A minibinder for a Staphylococcus epidermidis phage integrase SAM-like domain

The target, from a phage integrase SAM-like domain-containing protein of Staphylococcus epidermidis: MLLKNESSLASWIDKYLEVYRKDKISNSTYQNELFIKNRILRYFGKVLIKDITPIMYQQFLNWLKEENYARSTANQSRLLLNNVLKKAYMQGAIETNLSTDCMLPYYKPQKNTMVRSK

The starting design, a 64-residue minibinder: MSEEEKAIRKAIKEAGHPGFVTIYDDFVHVEVMDKNGDFGEPVFDVEFDTIEEALEAVIEYLNQ

Modelled complex:
Amino acid sequence: MLLKNESSLASWIDKYLEVYRKDKISNSTYQNELFIKNRILRYFGKVLIKDITPIMYQQFLNWLKEENYARSTANQSRLLLNNVLKKAYMQGAIETNLSTDCMLPYYKPQKNTMVRSK
Amino acid sequence: MSEEEKAIRKAIKEAGHPGFVTIYDDFVHVEVMDKNGDFGEPVFDVEFDTIEEALEAVIEYLNQ
Repeated sequence: MLLKNESSLASWIDKYLEVYRKDKISNSTYQNELFIKNRILRYFGKVLIKDITPIMYQQFLNWLKEENYARSTANQSRLLLNNVLKKAYMQGAIETNLSTDCMLPYYKPQKNTMVRSK
Repeated sequence: MSEEEKAIRKAIKEAGHPGFVTIYDDFVHVEVMDKNGDFGEPVFDVEFDTIEEALEAVIEYLNQ
């Protein structure tokens, strides 16, 4: 089986968090980055990292706004994903540095972005 | 850490939620995470102009 060369985005995020983050940041920050991972994967699922296009990445950033996450939450997601994609590019797993071309959509100054009753 | 930030963090923890407070130059971001659902979903995800506004809103939310 030759699936090792078609690594998923999920496996790349896991490797990034394990190698570069887990022992270098506080436990609280690491927990937040695990939440960010789950949010990213809720959108992308089992996508292979090589199949992610700039348009798909921009659609993800737009989706974060459409789902009523705060701008700061969306930006945290963008920054983590940018770092993962940059590592994948530097290691030759993707041909394009996707982290350089995508931007958060415009957010109006609003106090309440998401409040849910449970 | 300001007294307001301490109070926000304490309130979220005592309510049993994972939570995050981030102080920026011009605003404050507060996340209260779902304690009963899927890992990674906030139930409260709001930016405030001031920490005082954040504290008031978070306490009101947690008291429902």

The site spans a helical stretch of the target carrying Phe35 and Arg42, a loop where Tyr69 and Ala70 lead into a helix beginning with Arg71, Ser72 and Thr73, and a strand around Arg116. The binder presents a sheet whose third strand pairs with that target strand. The structures and binding effects that follow, however plausible, are computed predictions and have not been measured. Each trial edits the parent, meaning the best binder so far.

Trial 1 combines p.Val32Ile and p.Glu47Asp and is predicted to leave binding about the same. Position 32, in the second strand, makes no lasting target contact with either side chain. In the third strand, the shorter Asp47 keeps the hydrogen bonds to the side chain and backbone of target Ser72 but gives up the packing against Ala70. Neither edit is kept.

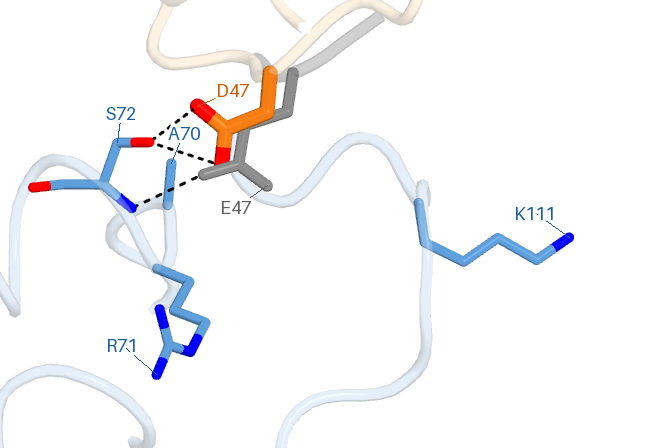
The p.Glu47Asp edit, with the old side chain gray, the new one orange, and target Ala70, Arg71, Ser72 and Lys111 blue. Only one of the repeated predictions is pictured each time, with dashes for its possible hydrogen bonds; some don't hold up in repeat predictions, and the text doesn't count them.

Trial 2 pairs p.Pro18Ile with p.Glu47Asp, and predicted binding hardly moves. The loop residue Pro18 rests on target Phe35, whereas isoleucine only grazes Gln31. Asp47 behaves as before, and binder Phe39 gains a backbone hydrogen bond with target Asn38. The proline contact appears dispensable, and the parent stays.

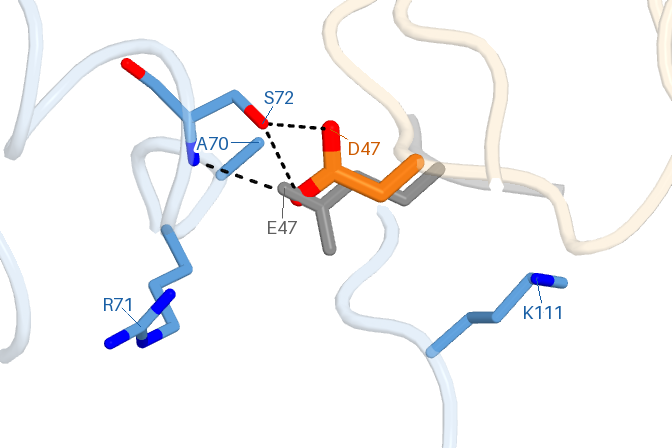
The p.Glu47Asp edit beside target Ala70, Arg71, Ser72 and Lys111.

In trial 3, p.Glu31Met and p.Glu47Asp together are predicted to boost binding greatly. Glu31, in the second strand, lies loosely against target Asn32, Arg39, Thr73 and Gln76, and methionine keeps light contact with all but Gln76. Asp47 now hydrogen-bonds to the backbone of target Arg71 as well as to Ser72, while binder Pro18 leaves target Phe35.

Because Asp47 brings no gain with its earlier partners, Met31 is the likelier cause, alone or in concert with it, though it is never tried singly. A flexible nonpolar side chain may be easier to bury here than a carboxylate with no firm partner. Both edits pass into the new parent.

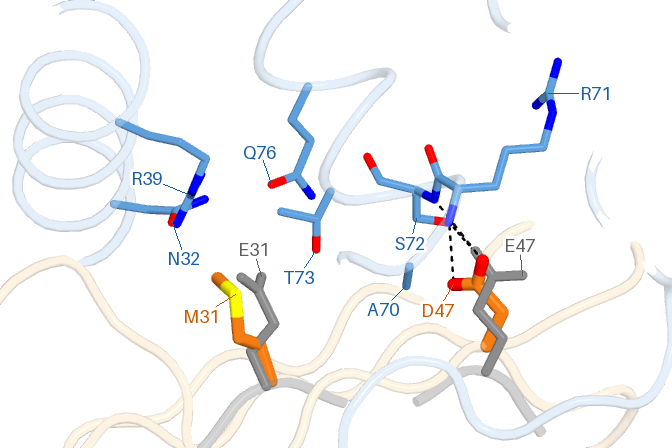
The p.Glu47Asp and p.Glu31Met edits among target Asn32, Arg39, Ala70, Arg71, Ser72, Thr73 and Gln76.

Trial 4, p.Glu41Arg, is predicted to diminish binding. Glu41, in the third strand, forms a salt bridge with target Arg42 and a hydrogen bond with Tyr69. Arginine loses both and sets its own positive charge against Arg42, the probable source of the penalty. New contacts elsewhere, including a salt bridge from binder Asp38 to Arg42, do not make up the difference, and Glu41 stays.

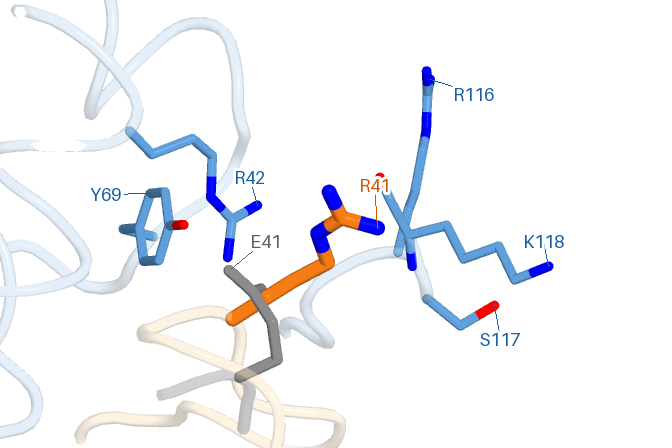
The p.Glu41Arg edit with target Arg42, Tyr69 and Arg116 to Lys118.

Trial 5 introduces p.His29Gln and p.Met33His, a pair predicted to diminish binding. Both sit in the second strand. His29 lies against target Ser72 and Thr73 and hydrogen-bonds to the latter; glutamine bonds to Ser72, Thr73 and Gln76 but no longer packs against Thr73. His33 meets target Phe35 as methionine does, though with a more polar surface. Meanwhile binder Phe20 loses Phe35, and binder Glu41 loses its bond to target Tyr69. Added hydrogen bonds thus do not guarantee a better design. The loss cannot be assigned to either edit, and both are dropped.

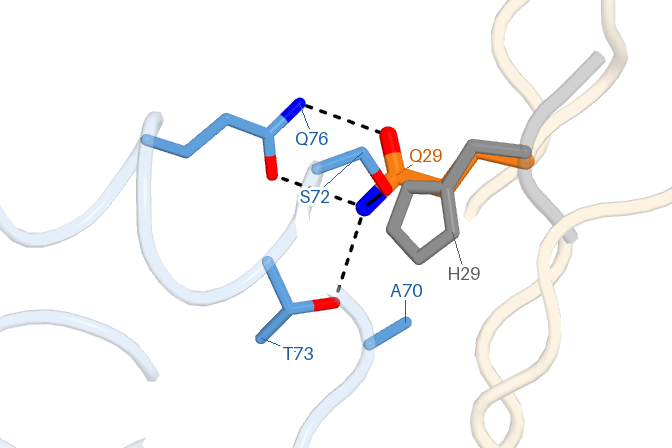
The p.His29Gln edit with target Ala70, Ser72, Thr73 and Gln76.

Trial 6 makes p.Phe20His, p.Glu41Asp, p.Val46Ala and p.Asp47Ser, which are predicted to diminish binding sharply. The variant cannot be placed reliably on the target, so only the old contacts offer clues. In the parent, Phe20 of the first strand covers target Asn32 and Phe35, Glu41 pairs with Arg42, Val46 touches Asn112, and Asp47 holds Arg71 and Ser72. Several parts of the interface may suffer at once, and the parent is retained.

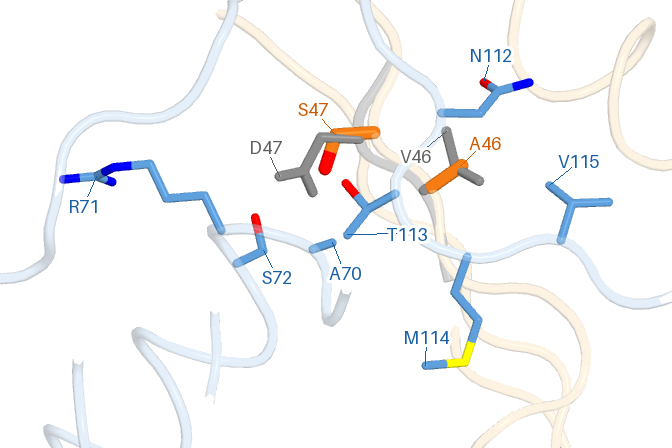
The p.Asp47Ser and p.Val46Ala edits, laid onto the parent's pose, with target Ala70 to Ser72 and Asn112 to Val115.

With p.Tyr24Phe, p.Met31Ser, p.Met33Ala and p.Gly40Tyr, trial 7 is predicted to diminish binding greatly. No trustworthy arrangement of the complex emerges. In the parent, Tyr24 brushes target Ser72 and Gln76, Met33 leans on Phe35, and Gly40 makes a backbone hydrogen bond with Arg39. Shortening both methionines removes nonpolar surface from the sheet, a plausible cost that cannot be separated from the other edits. None is carried forward.

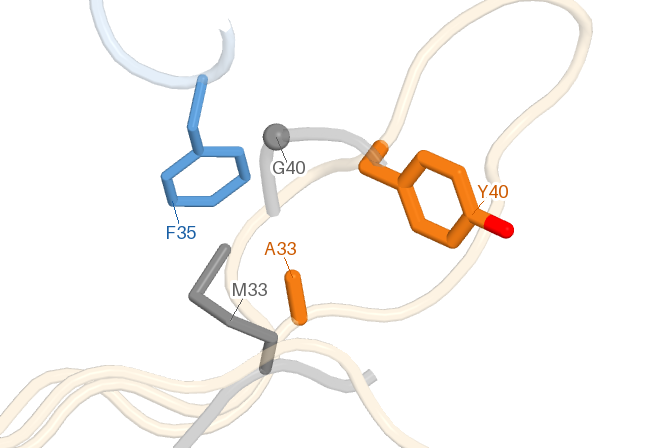
The p.Gly40Tyr and p.Met33Ala edits beside target Phe35.

Trial 8 brings together p.Phe39Trp, p.Asp45Gln, p.Tyr61Ala and p.Leu62Phe, and the set is predicted to diminish binding severely. Again the binder's placement is uncertain. The parent's Phe39 lies on target Phe35, and its Asp45, also in the third strand, fits against Ala70 while hydrogen-bonding to that residue's backbone and to Thr73. Tyr61 and Leu62, in the binder's second helix, have no persistent target contact, although changing them could disturb the fold. The whole set is discarded.

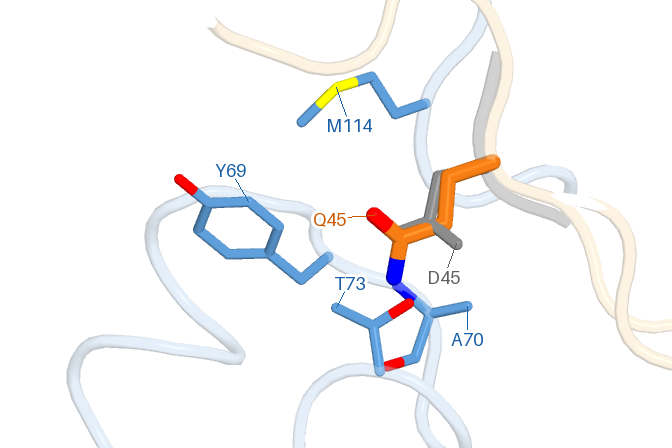
The p.Asp45Gln edit, laid onto the parent's pose, with target Tyr69, Ala70, Thr73 and Met114.

Trial 9 makes the single edit p.Asp45Leu, which is predicted to diminish binding greatly. Leucine branches much as aspartate does, but its side chain cannot hydrogen-bond to target Ala70 or Thr73, and no dependable bound structure results. The position appears to need more than shape, and Asp45 remains.

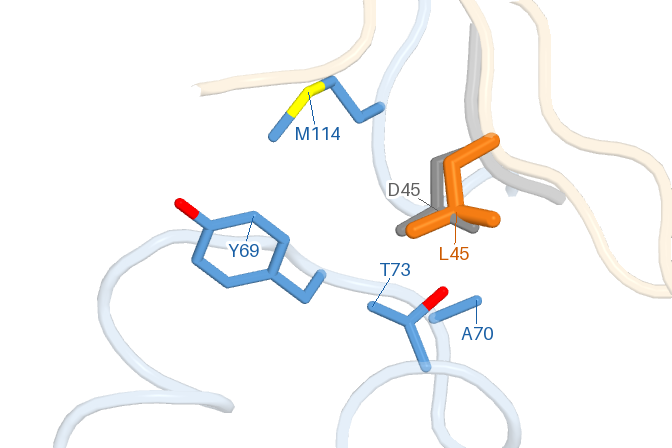
The p.Asp45Leu edit, overlaid on the parent's pose, with target Tyr69, Ala70, Thr73 and Met114.

In trial 10, p.His29Asn leaves predicted binding essentially level. Asparagine hydrogen-bonds to target Ser72, giving up histidine's packing and its bond to Thr73. Binder Tyr24 and Phe27 settle against Ser72, and Tyr24 bonds to target Gln76, so these neighbors may compensate. The parent keeps His29.

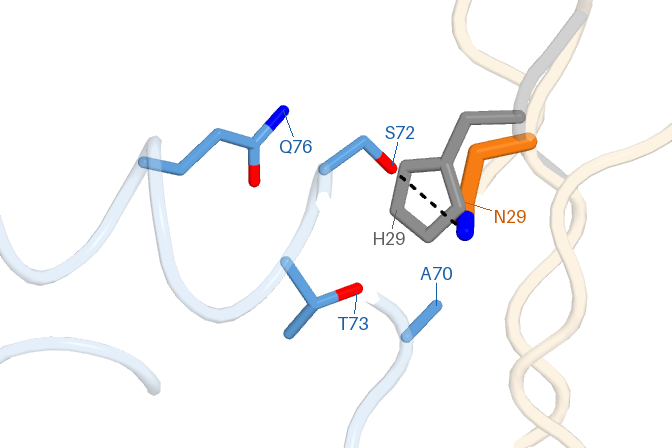
The p.His29Asn edit with target Ala70, Ser72, Thr73 and Gln76.

Trial 11, p.Leu62Ile, is predicted to make little difference to binding. Neither isomer holds a steady contact with the target from this place in the second helix, which fits the neutral result. Leucine stays.

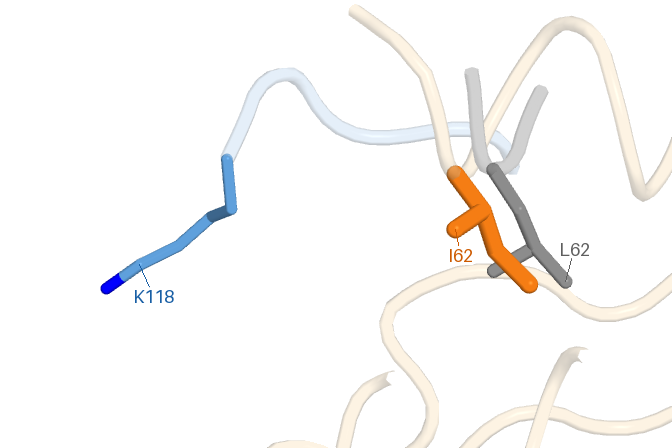
The p.Leu62Ile edit with target Lys118.

The edit in trial 12, p.Val46Lys, is predicted to diminish binding. Val46, in the third strand, sits against target Asn112, whereas lysine merely skims Ala70. Valine favors strand geometry and may steady the flanking Asp45 and Asp47; a positive charge may also be unwelcome near so basic a target surface. The edit is not kept.

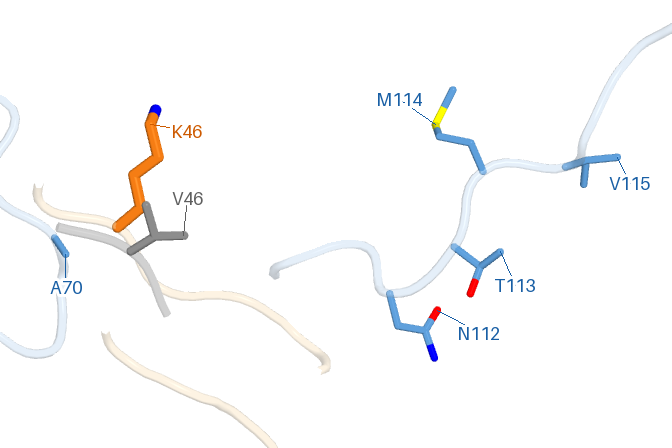
The p.Val46Lys edit with target Ala70 and Asn112 to Val115.

Trial 13 makes p.Asp47Asn and is predicted to diminish binding sharply. The variant has no reliable placement, although asparagine is almost the same size as aspartate. Asp47 bonds to the backbone of target Arg71 and Ser72 at the start of a helix, where exposed NH groups generally favor an anion. The negative charge therefore seems to matter, consistent with glutamate also being accommodated here. Asp47 is retained.

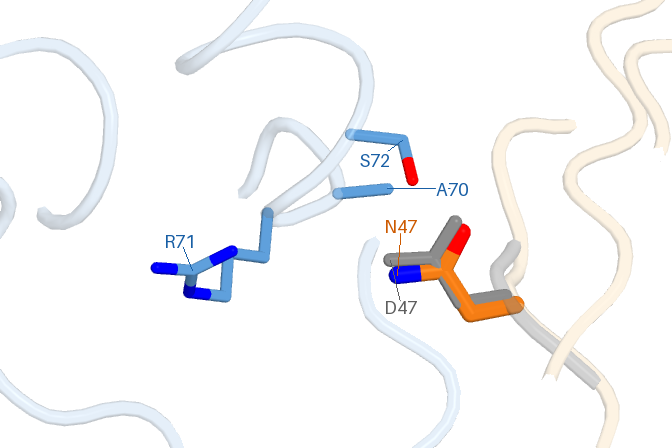
The p.Asp47Asn edit, laid onto the parent's pose, with target Ala70, Arg71 and Ser72.

In trial 14, p.Asp45Thr is predicted to diminish binding greatly. Threonine is polar and well suited to strands, yet it yields no convincing complex. Taken with the leucine and glutamine variants, this suggests that the target's Ala70 backbone and Thr73 call for a short carboxylate, which a hydroxyl cannot replace. The parent is unchanged.

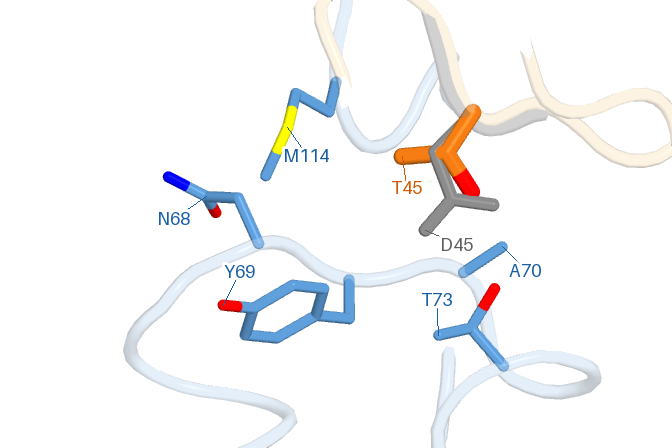
The p.Asp45Thr edit, overlaid on the parent's pose, with target Asn68, Tyr69, Ala70, Thr73 and Met114.

Trial 15, p.Phe27Leu, is predicted to boost binding. Phe27, in the second strand, only grazes target Ser72, and leucine is just as lightly engaged with Ser72 and Lys111. Elsewhere binder Pro18 returns to target Phe35, and binder Val46 parts from target Asn112. These small shifts do not clearly explain the gain. Leu27 enters the parent.

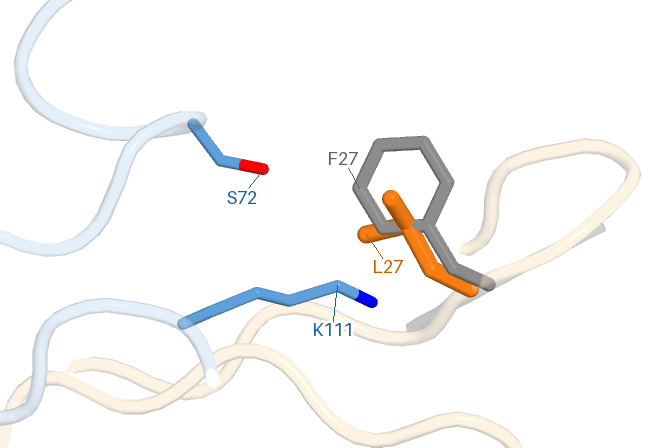
The p.Phe27Leu edit with target Ser72 and Lys111.

Trial 16 combines p.Val32Ile, p.Met33Phe, p.Asp38Asn and p.Gly40Trp, and together they are predicted to boost binding. Phe33 takes over methionine's contact with target Phe35, and Trp40, in the third strand, presses on the same ring, which glycine scarcely reaches. Position 32 and loop position 38 make no lasting target contact before or after. Binder Met31 now packs against target Arg39 and Tyr69, and binder His29 gains a hydrogen bond to Gln76. Lost are the bond from binder Glu41 to Tyr69 and a salt bridge from binder Asp49 to Lys111. Fuller aromatic cover of Phe35 is a reasonable explanation, though no edit is isolated. All four are kept.

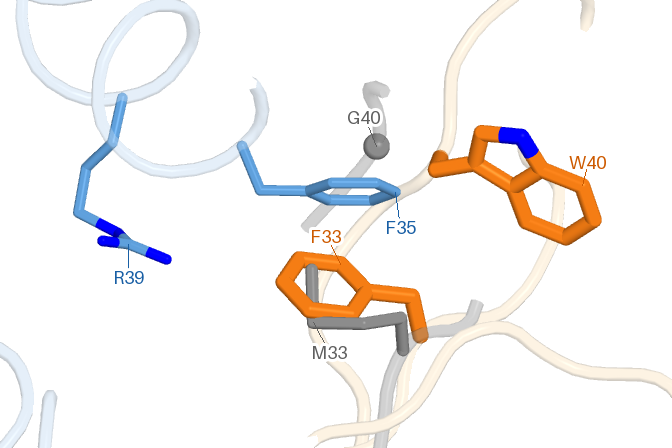
The p.Met33Phe and p.Gly40Trp edits with target Phe35 and Arg39.

The best design overall thus carries p.Phe27Leu, p.Glu31Met, p.Val32Ile, p.Met33Phe, p.Asp38Asn, p.Gly40Trp and p.Glu47Asp, which together are predicted to boost binding greatly over the start.

Its sequence is: MSEEEKAIRKAIKEAGHPGFVTIYDDLVHVMIFDKNGNFWEPVFDVDFDTIEEALEAVIEYLNQ

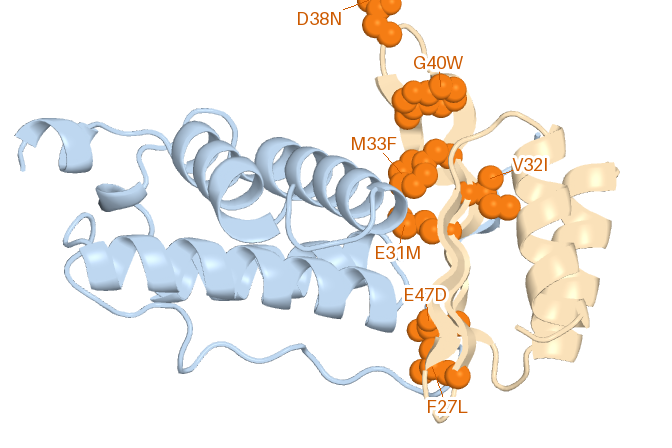
The whole final complex, with the target pale blue, the binder pale orange and the side chains that differ from the start as orange spheres.

The predictions favor a binder whose third strand pairs with the target backbone, Val43 with target Arg116 and Asp45 with target Met114, and carries well-placed acids. Asp45 engages target Ala70 and Thr73, Asp47 caps the target helix at Arg71 and Ser72, and Glu41 meets target Arg42. They also favor nonpolar cover: Met31 against target Arg39, Tyr69 and Thr73, and Pro18, Phe20, Phe33 and Trp40 around target Phe35, although that evidence comes from combined edits. On the binder, leucine is preferred to phenylalanine at position 27, histidine or asparagine serves at 29, and leucine or isoleucine at 62. The predictions argue against a positive charge at binder positions 41 and 46 and, most strongly among single edits, against neutral replacements for Asp45 or Asp47, even those of nearly the same shape.